# Designing a nanobody against a PadR family regulator

The target is a PadR family transcriptional regulator from Ignisphaera aggregans.

Target sequence: MSSSKALRRLLRKLTVEILWIYVVRVLMSFGPMRAYEIKKKISEVFELRVPTITVYTVIYRLCNEGLLESVRIGAEVMYRVTDKGVEEFAKALEFLDKTISKLKQ

Starting nanobody, numbered sequentially along the chain: EVQLQASGGGLVQAGGSLRLSCAASGRTKLLAVMAWFRQAPGKEREFVTAISRSDGITSYTDSVKGRFTISRDNAKNTVYLEMNSLKPEDTAVYYCATGYNRDPDTYSREEAYRYWGQGTQVTVSS

Co-folded model of the target and the binder:
Amino acid sequence: MSSSKALRRLLRKLTVEILWIYVVRVLMSFGPMRAYEIKKKISEVFELRVPTITVYTVIYRLCNEGLLESVRIGAEVMYRVTDKGVEEFAKALEFLDKTISKLKQ
Amino acid sequence: EVQLQASGGGLVQAGGSLRLSCAASGRTKLLAVMAWFRQAPGKEREFVTAISRSDGITSYTDSVKGRFTISRDNAKNTVYLEMNSLKPEDTAVYYCATGYNRDPDTYSREEAYRYWGQGTQVTVSS
């Protein structure tokens, strides 16, 4: 047994349960993409293996919340981050940074 | 919201030089790249050059290599384009652009850029 249940729960909570942060990050970094490409980039950049249906579910939820939008680029329907999505991502990063700082003190 | 203000265009004879500038204002914290695109009459907008805000990595389209130089001043959120040895085919409206794209492979992709300036006309007479 290489890690405790508590640590495994933390790792799941900070990856799978907040997957939207990783979705927004890759779309910001690499430009608009199809949903499959988002999953591929998350795996490549963050080394996270996430089920396809989970990624698609998060994408649909983010579109419904107005953090992502679908756009037509050529013949393809792709996703991009809205201004609201960028702002929420920045707030999330600020919160995480402050939290980590407090935990270390 | 980010706003871009481009300036420095004008009329110049072939072989001449111009310097363009583009200042970013607003929520600039997460911006990763500044770029120049251009659009000649009757043509599609094309990539010219880009510079990373963090490490200064640059990219140039082949037709401007050795003649154009992009530089940055991060403290002023401003980029500059020094254009030397200008040719009539450089005549275009020049647009600055910025976004959150961190991968240099995206620097030439128009759709990767979120915010665009109004453009400045560069005319090179023969």

Every structure and outcome here is computed, and no binding has been measured.

## 1. Position 27

The binder's Arg27, in CDR1, forms a salt bridge with the target's Glu87. What happens with isoleucine in its place?

Predicted affinity rises, and this design becomes the reference for comparison. Ile27 makes no lasting target contact, and the binder's Asn101 and Arg102 lose backbone hydrogen bonds to the target. The contacts do not explain the gain.

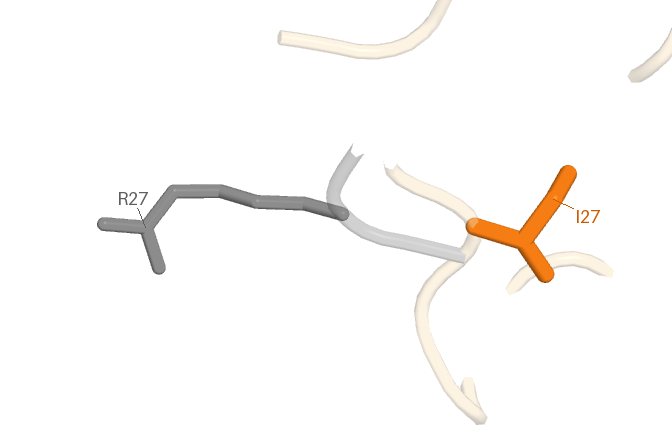
Isoleucine in place of Arg27, overlaid on the new pose with old side chains gray and new ones orange; target residues, otherwise blue, are too distant to appear. Throughout, dashed lines are the polar contacts of just the one model drawn; the discussion ignores those that don't recur across predictions.

## 2. Positions 106, 109 and 111

In CDR3, Thr106 rests against the target's Phe30, Arg109 lies near its like-charged Lys41, and Glu111 grazes its Phe30, Gly31 and Pro32. How do tyrosine, asparagine and histidine, respectively, fare here?

The prediction is about level, so the reference stays. Tyr106 and His111 keep their predecessors' contacts, while Asn109 brushes Phe30, so the replacements seem to add little.

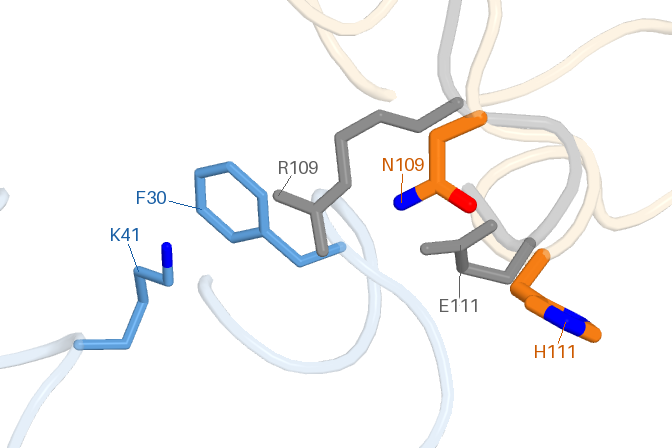
Histidine in place of Glu111 and asparagine in place of Arg109, with target Phe30 and Lys41.

## 3. Position 114

Arg114, in CDR3, hydrogen-bonds to the target's Val81 backbone and forms a salt bridge with its Asp83. Can lysine stand in?

This design scores below the reference and is dropped. Lys114 keeps both interactions and also lies against Asp83 and Val86, so the contacts leave the decline unexplained.

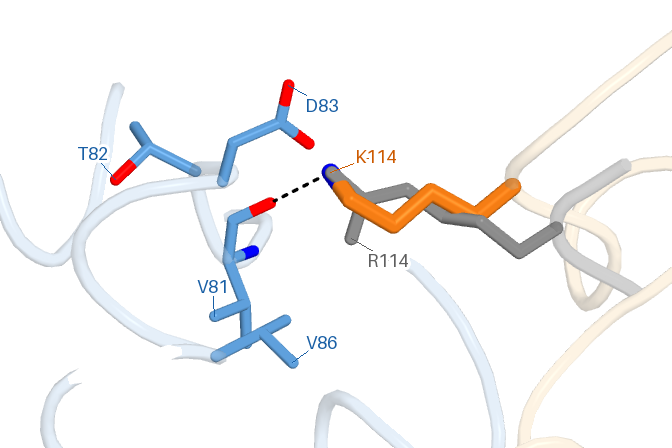
Lysine in place of Arg114, with target Val81, Asp83 and Val86.

## 4. Position 100

Tyr100, in CDR3, sits against the target's Met28 and Val86 and hydrogen-bonds through its backbone to Arg25. What does glutamine do here?

Predicted affinity falls sharply, and the reference stands. The binder can no longer be placed reliably. A flexible, polar amide is probably a poor substitute for a ring covering these nonpolar helix residues.

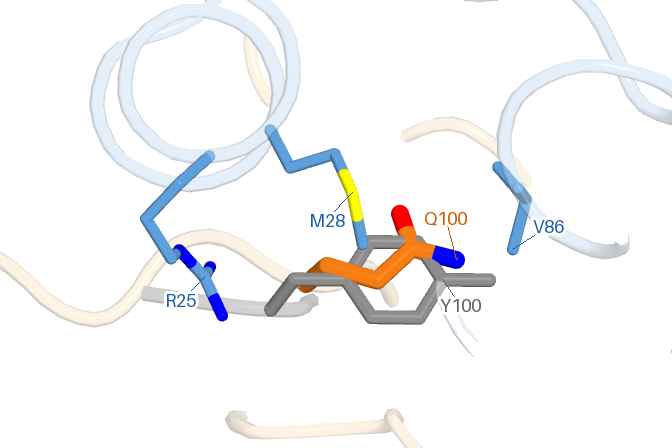
Glutamine in place of Tyr100, with target Arg25, Met28 and Val86.

## 5. Positions 30, 111 and 112

Leu30, in CDR1, contacts the target's Phe89 and Ala90, while Glu111 and Ala112 skim the area around its Phe30. What follows from proline, glutamine and valine in their respective places?

The design comes out far behind in the prediction and is discarded. No dependable binding arrangement emerges. Proline might distort CDR1, or valine might crowd the target, but neither effect is isolated.

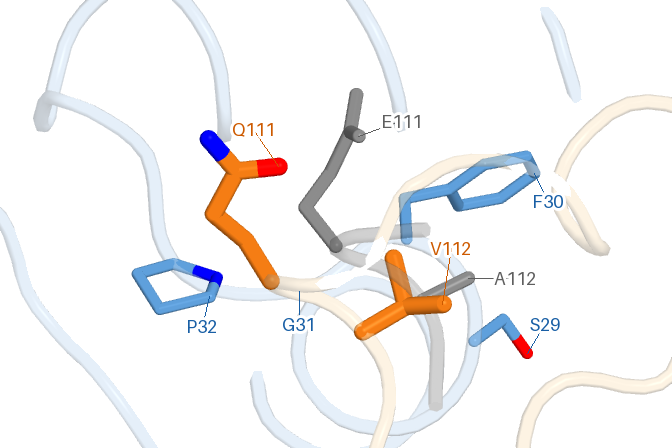
Valine in place of Ala112 and glutamine in place of Glu111, with target Phe30, Gly31 and Pro32.

## 6. Positions 100 and 114

Tyr100 covers the target's Met28 and Val86, and Arg114 bonds with its Val81 and Asp83. How does leucine in place of Tyr100 fare alongside lysine in place of Arg114?

The pair scores far below the reference, which is kept. The binder's position becomes uncertain. Lysine alone cost less, suggesting that leucine adds to the loss and that nonpolar character cannot substitute for the ring.

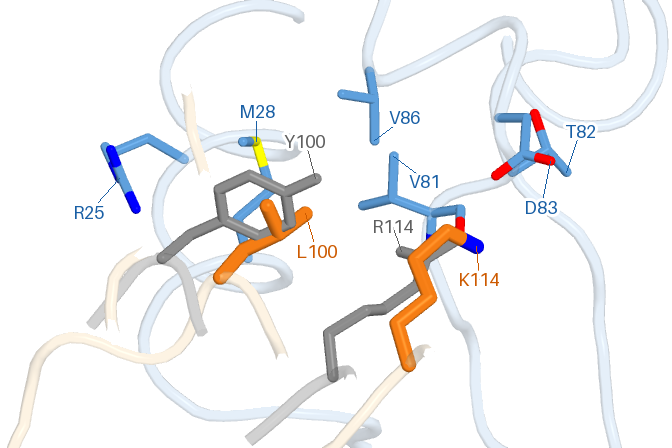
Leucine in place of Tyr100 and lysine in place of Arg114, with target Met28, Asp83 and Val86.

## 7. Position 109

Arg109 lies close to the target's positively charged Lys41. What is the effect of histidine in its place?

Predicted affinity is essentially unchanged, as is the reference. His109 has no persistent target contact. As with asparagine in design 2, removing this charge brings no evident benefit, so any repulsion is probably minor.

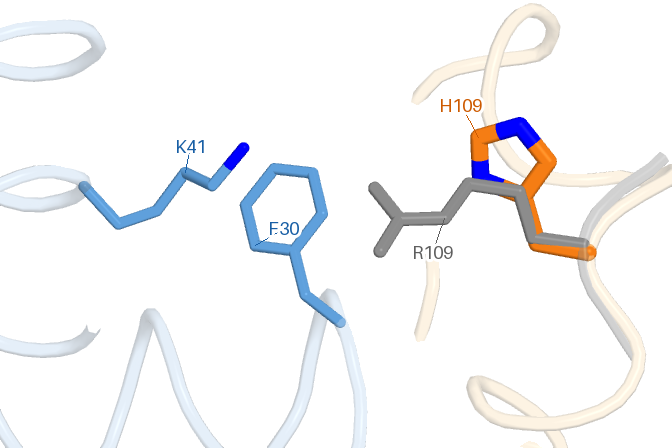
Histidine in place of Arg109, with target Phe30 and Lys41.

## 8. Positions 103 and 111

Asp103, in CDR3, has no regular target contact, and Glu111 grazes the target's Phe30, Gly31 and Pro32. What about arginine in place of Asp103 with leucine in place of Glu111?

The modelled interface improves, making this the reference. Arg103 brushes Phe30 and Val45, Leu111 extends its light contacts to Ile73, and the binder's Arg109 settles against Phe30. Leucine plausibly suits this nonpolar patch better than a charged glutamate, though either replacement could be responsible.

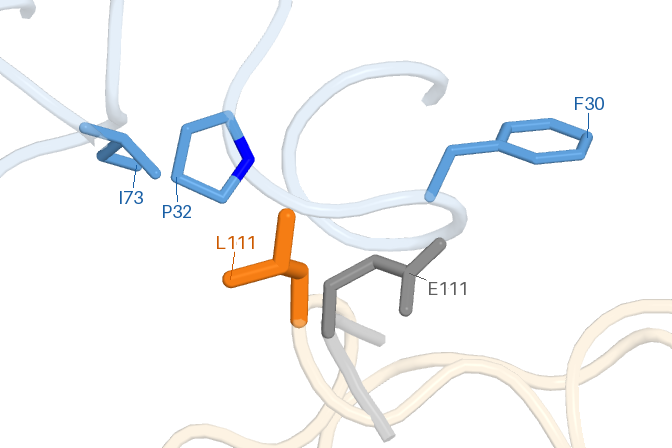
Leucine in place of Glu111, with target Phe30, Pro32 and Ile73.

## 9. Position 102

Arg102, in CDR3, sits near the target's Arg25, another positive charge. How does aspartate in its place compare?

It comes out ahead in the prediction and is carried forward as the reference. Asp102 forms a salt bridge with Arg25 and a hydrogen bond to Ser29. Turning repulsion into attraction is the likely reason.

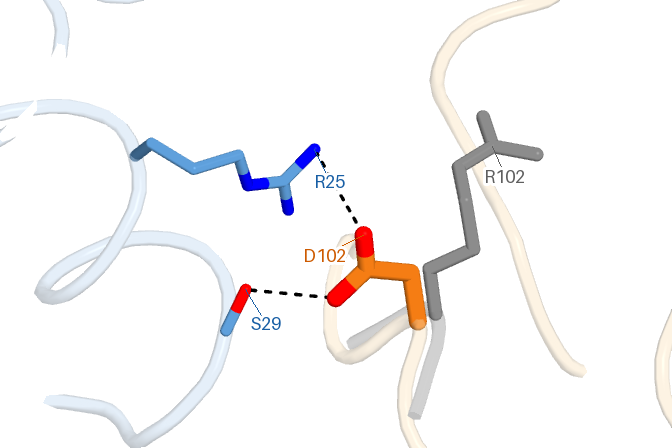
Aspartate in place of Arg102, with target Arg25 and Ser29.

## 10. Positions 31, 57 and 114

Leu31 in CDR1 and Ile57 in CDR2 lack stable target contacts, while Arg114 bonds with the target's Val81 and Asp83. What do isoleucine, serine and methionine, respectively, bring?

Together they are expected to enhance affinity, and this design becomes the reference. Ile31 and Ser57 remain uninvolved, while Met114 trades the polar bonds for contact with Val86. That nonpolar fit may help, but indirect effects from the other replacements cannot be excluded.

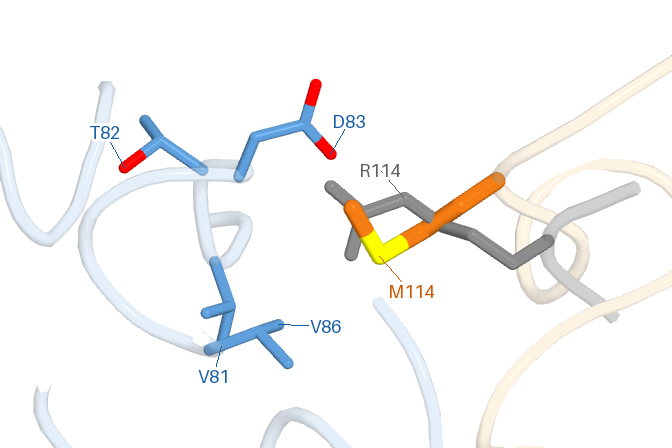
Methionine in place of Arg114, with target Val81, Asp83 and Val86.

## 11. Positions 100 and 114

Tyr100 lies against the target's Met28 and Val86, and Met114 also meets Val86. What happens with tryptophan in place of Tyr100 and lysine in place of Met114?

Predicted affinity falls, so the reference holds. Trp100 keeps tyrosine's partners, but Lys114 leaves Val86 and only skims Glu69, Val81 and Asp83. Lysine is the likelier cause, given design 3, although tryptophan is untested alone.

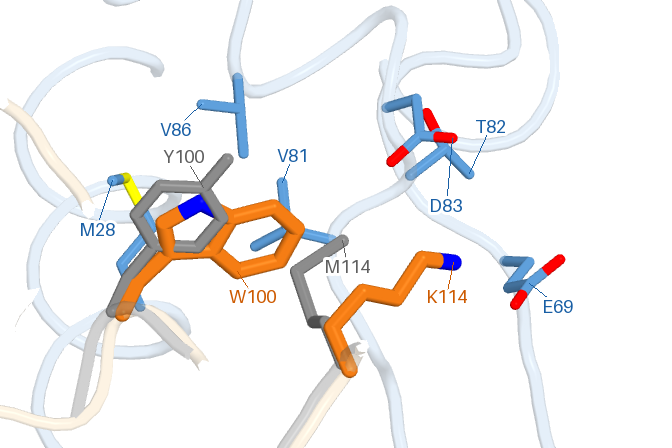
Tryptophan in place of Tyr100 and lysine in place of Met114, with target Met28, Asp83 and Val86.

## 12. Positions 106, 114 and 115

Thr106 meets the target's Phe30, Met114 meets its Val86, and Tyr115, in CDR3, hydrogen-bonds to its Asp83. How do asparagine, leucine and arginine perform in their respective places?

The modelled interface deteriorates greatly, and the design is set aside. Asn106 keeps Phe30 and Arg115 forms a salt bridge with Asp83, but Leu114 leaves Val86, while the binder's Leu30 loses Phe89 and gains Val86. The salt bridge apparently cannot offset the altered fit.

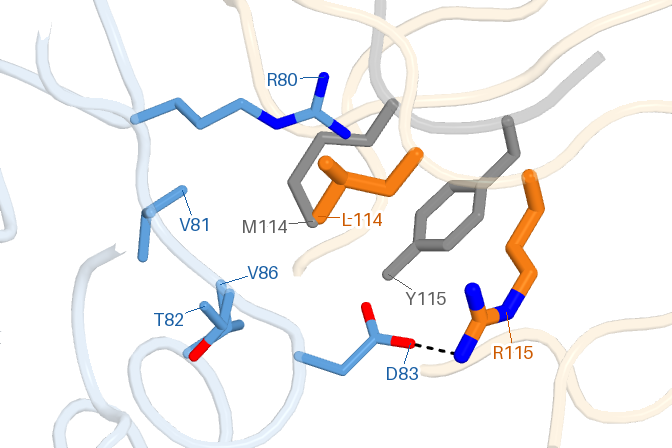
Leucine in place of Met114 and arginine in place of Tyr115, with target Arg80, Asp83 and Val86.

## 13. Positions 106 and 114

Thr106 and Met114 contact the target's Phe30 and Val86, respectively. What if asparagine and leucine replace them while Tyr115 stays?

This design also scores far below the reference and is dropped, so the previous decline does not require Arg115. Asn106 still meets Phe30, Leu114 moves to Arg80, and the binder's Asp102 loses its backbone bond to Ser29. Branched leucine may fit less well than slender methionine, though asparagine could share the blame.

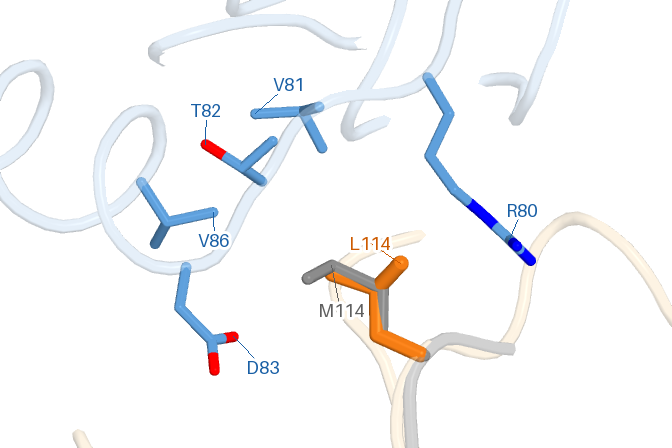
Leucine in place of Met114, with target Arg80, Val81 and Val86.

## 14. Position 102

Asp102 forms a salt bridge with the target's Arg25 and hydrogen bonds with its Ser29, including one between backbones. Can threonine serve in its place?

The replacement is expected to reduce affinity and is not kept. Thr102 still hydrogen-bonds to Ser29 but loses the salt bridge and backbone bond, and the binder's Leu111 slips off Pro32. A neutral hydroxyl seemingly cannot match a negative charge here.

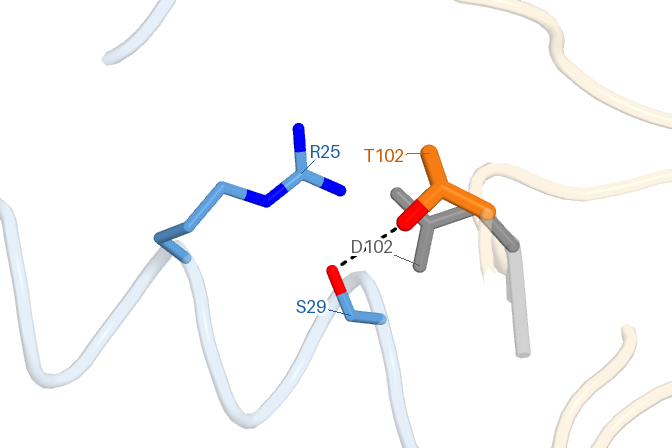
Threonine in place of Asp102, with target Arg25 and Ser29.

## 15. Positions 102 and 112

Asp102 engages the target's Arg25 and Ser29, while Ala112 lightly contacts its Phe30, Gly31 and Pro32. What comes of lysine in place of Asp102 with valine in place of Ala112?

Predicted affinity falls steeply, leaving the reference unchanged. The binder has no convincing placement. Lysine probably repels Arg25, but arginine here still allowed a modelled complex, so valine, also present in design 5, may contribute.

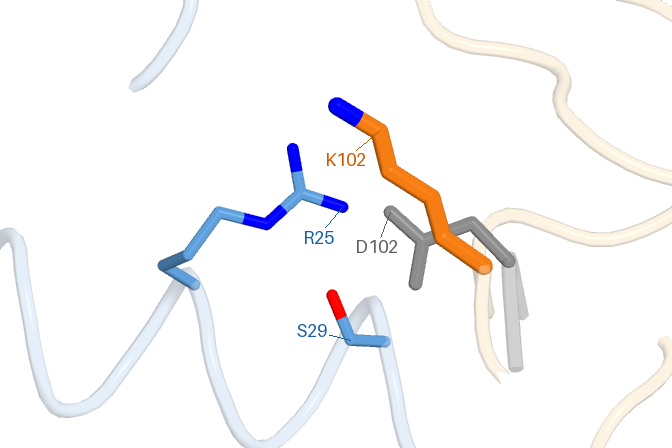
Lysine in place of Asp102, laid onto the reference pose with target Arg25 and Ser29.

## 16. Positions 30 and 111

Leu30 rests on the target's Phe89 and Ala90, and Leu111 on its Pro32 and Ile73. How do phenylalanine in place of Leu30 and tyrosine in place of Leu111 compare?

They come out behind in the prediction, and the reference remains. Both keep the leucines' partners, and the binder's Phe30 adds Met28 and Leu93. The contacts offer no clear cause, though the larger rings may fit awkwardly.

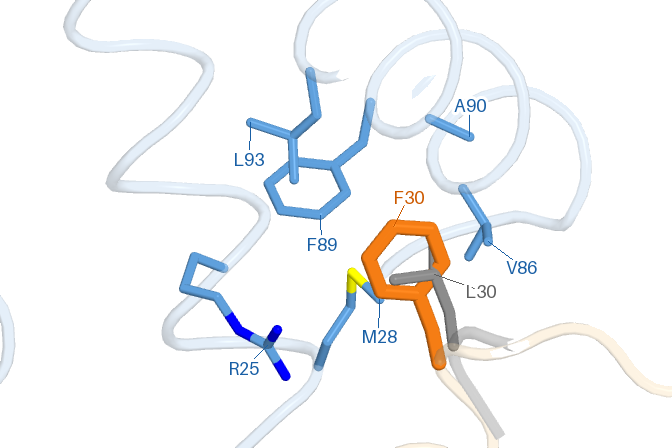
Phenylalanine in place of Leu30, with target Met28, Phe89, Ala90 and Leu93.

## What the predictions favor

Design 10 is the best overall, scoring far above the start with a confidently modelled interface. It carries Ile27, Ile31, Ser57, Asp102, Arg103, Leu111 and Met114.

Its sequence: EVQLQASGGGLVQAGGSLRLSCAASGITKLIAVMAWFRQAPGKEREFVTAISRSDGSTSYTDSVKGRFTISRDNAKNTVYLEMNSLKPEDTAVYYCATGYNDRPDTYSRELAYMYWGQGTQVTVSS

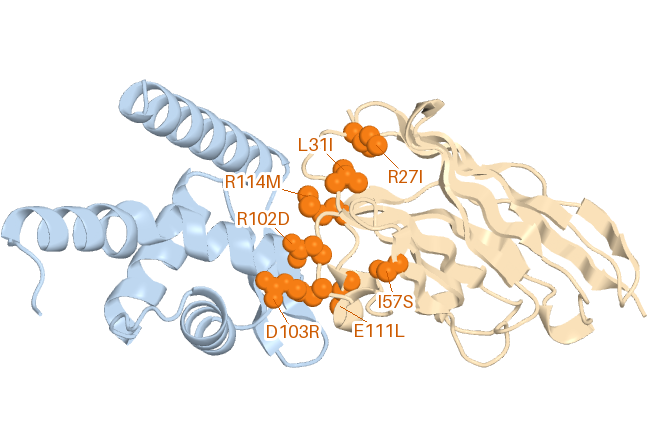
The whole complex, with the target pale blue, the binder pale orange and side chains that differ from the start as orange spheres.

CDR3 carries most of the modelled interface. The predictions favor an aromatic ring at binder position 100, with tyrosine covering the target's Met28 and Val86, and a negative charge at 102 facing Arg25 and Ser29. The binder's Asn101 bonds to the Met28 backbone, its Arg103, Thr106 and Arg109 gather around Phe30, and its Tyr115 hydrogen-bonds to Asp83.

Moderately sized nonpolar side chains complete the fit: leucine at 30 against Phe89 and Ala90, leucine at 111 against Pro32 and Ile73, and methionine at 114 against Val86. These were only varied alongside other replacements, so their individual roles are less certain.

The predictions disfavor glutamine at 100, threonine or a positive charge at 102, and lysine at 114. Leucine at 100 or 114, valine at 112, asparagine at 106, and proline or phenylalanine at 30 are suspect, but appear only in combinations. Extra contacts or salt bridges do not by themselves ensure higher predicted affinity.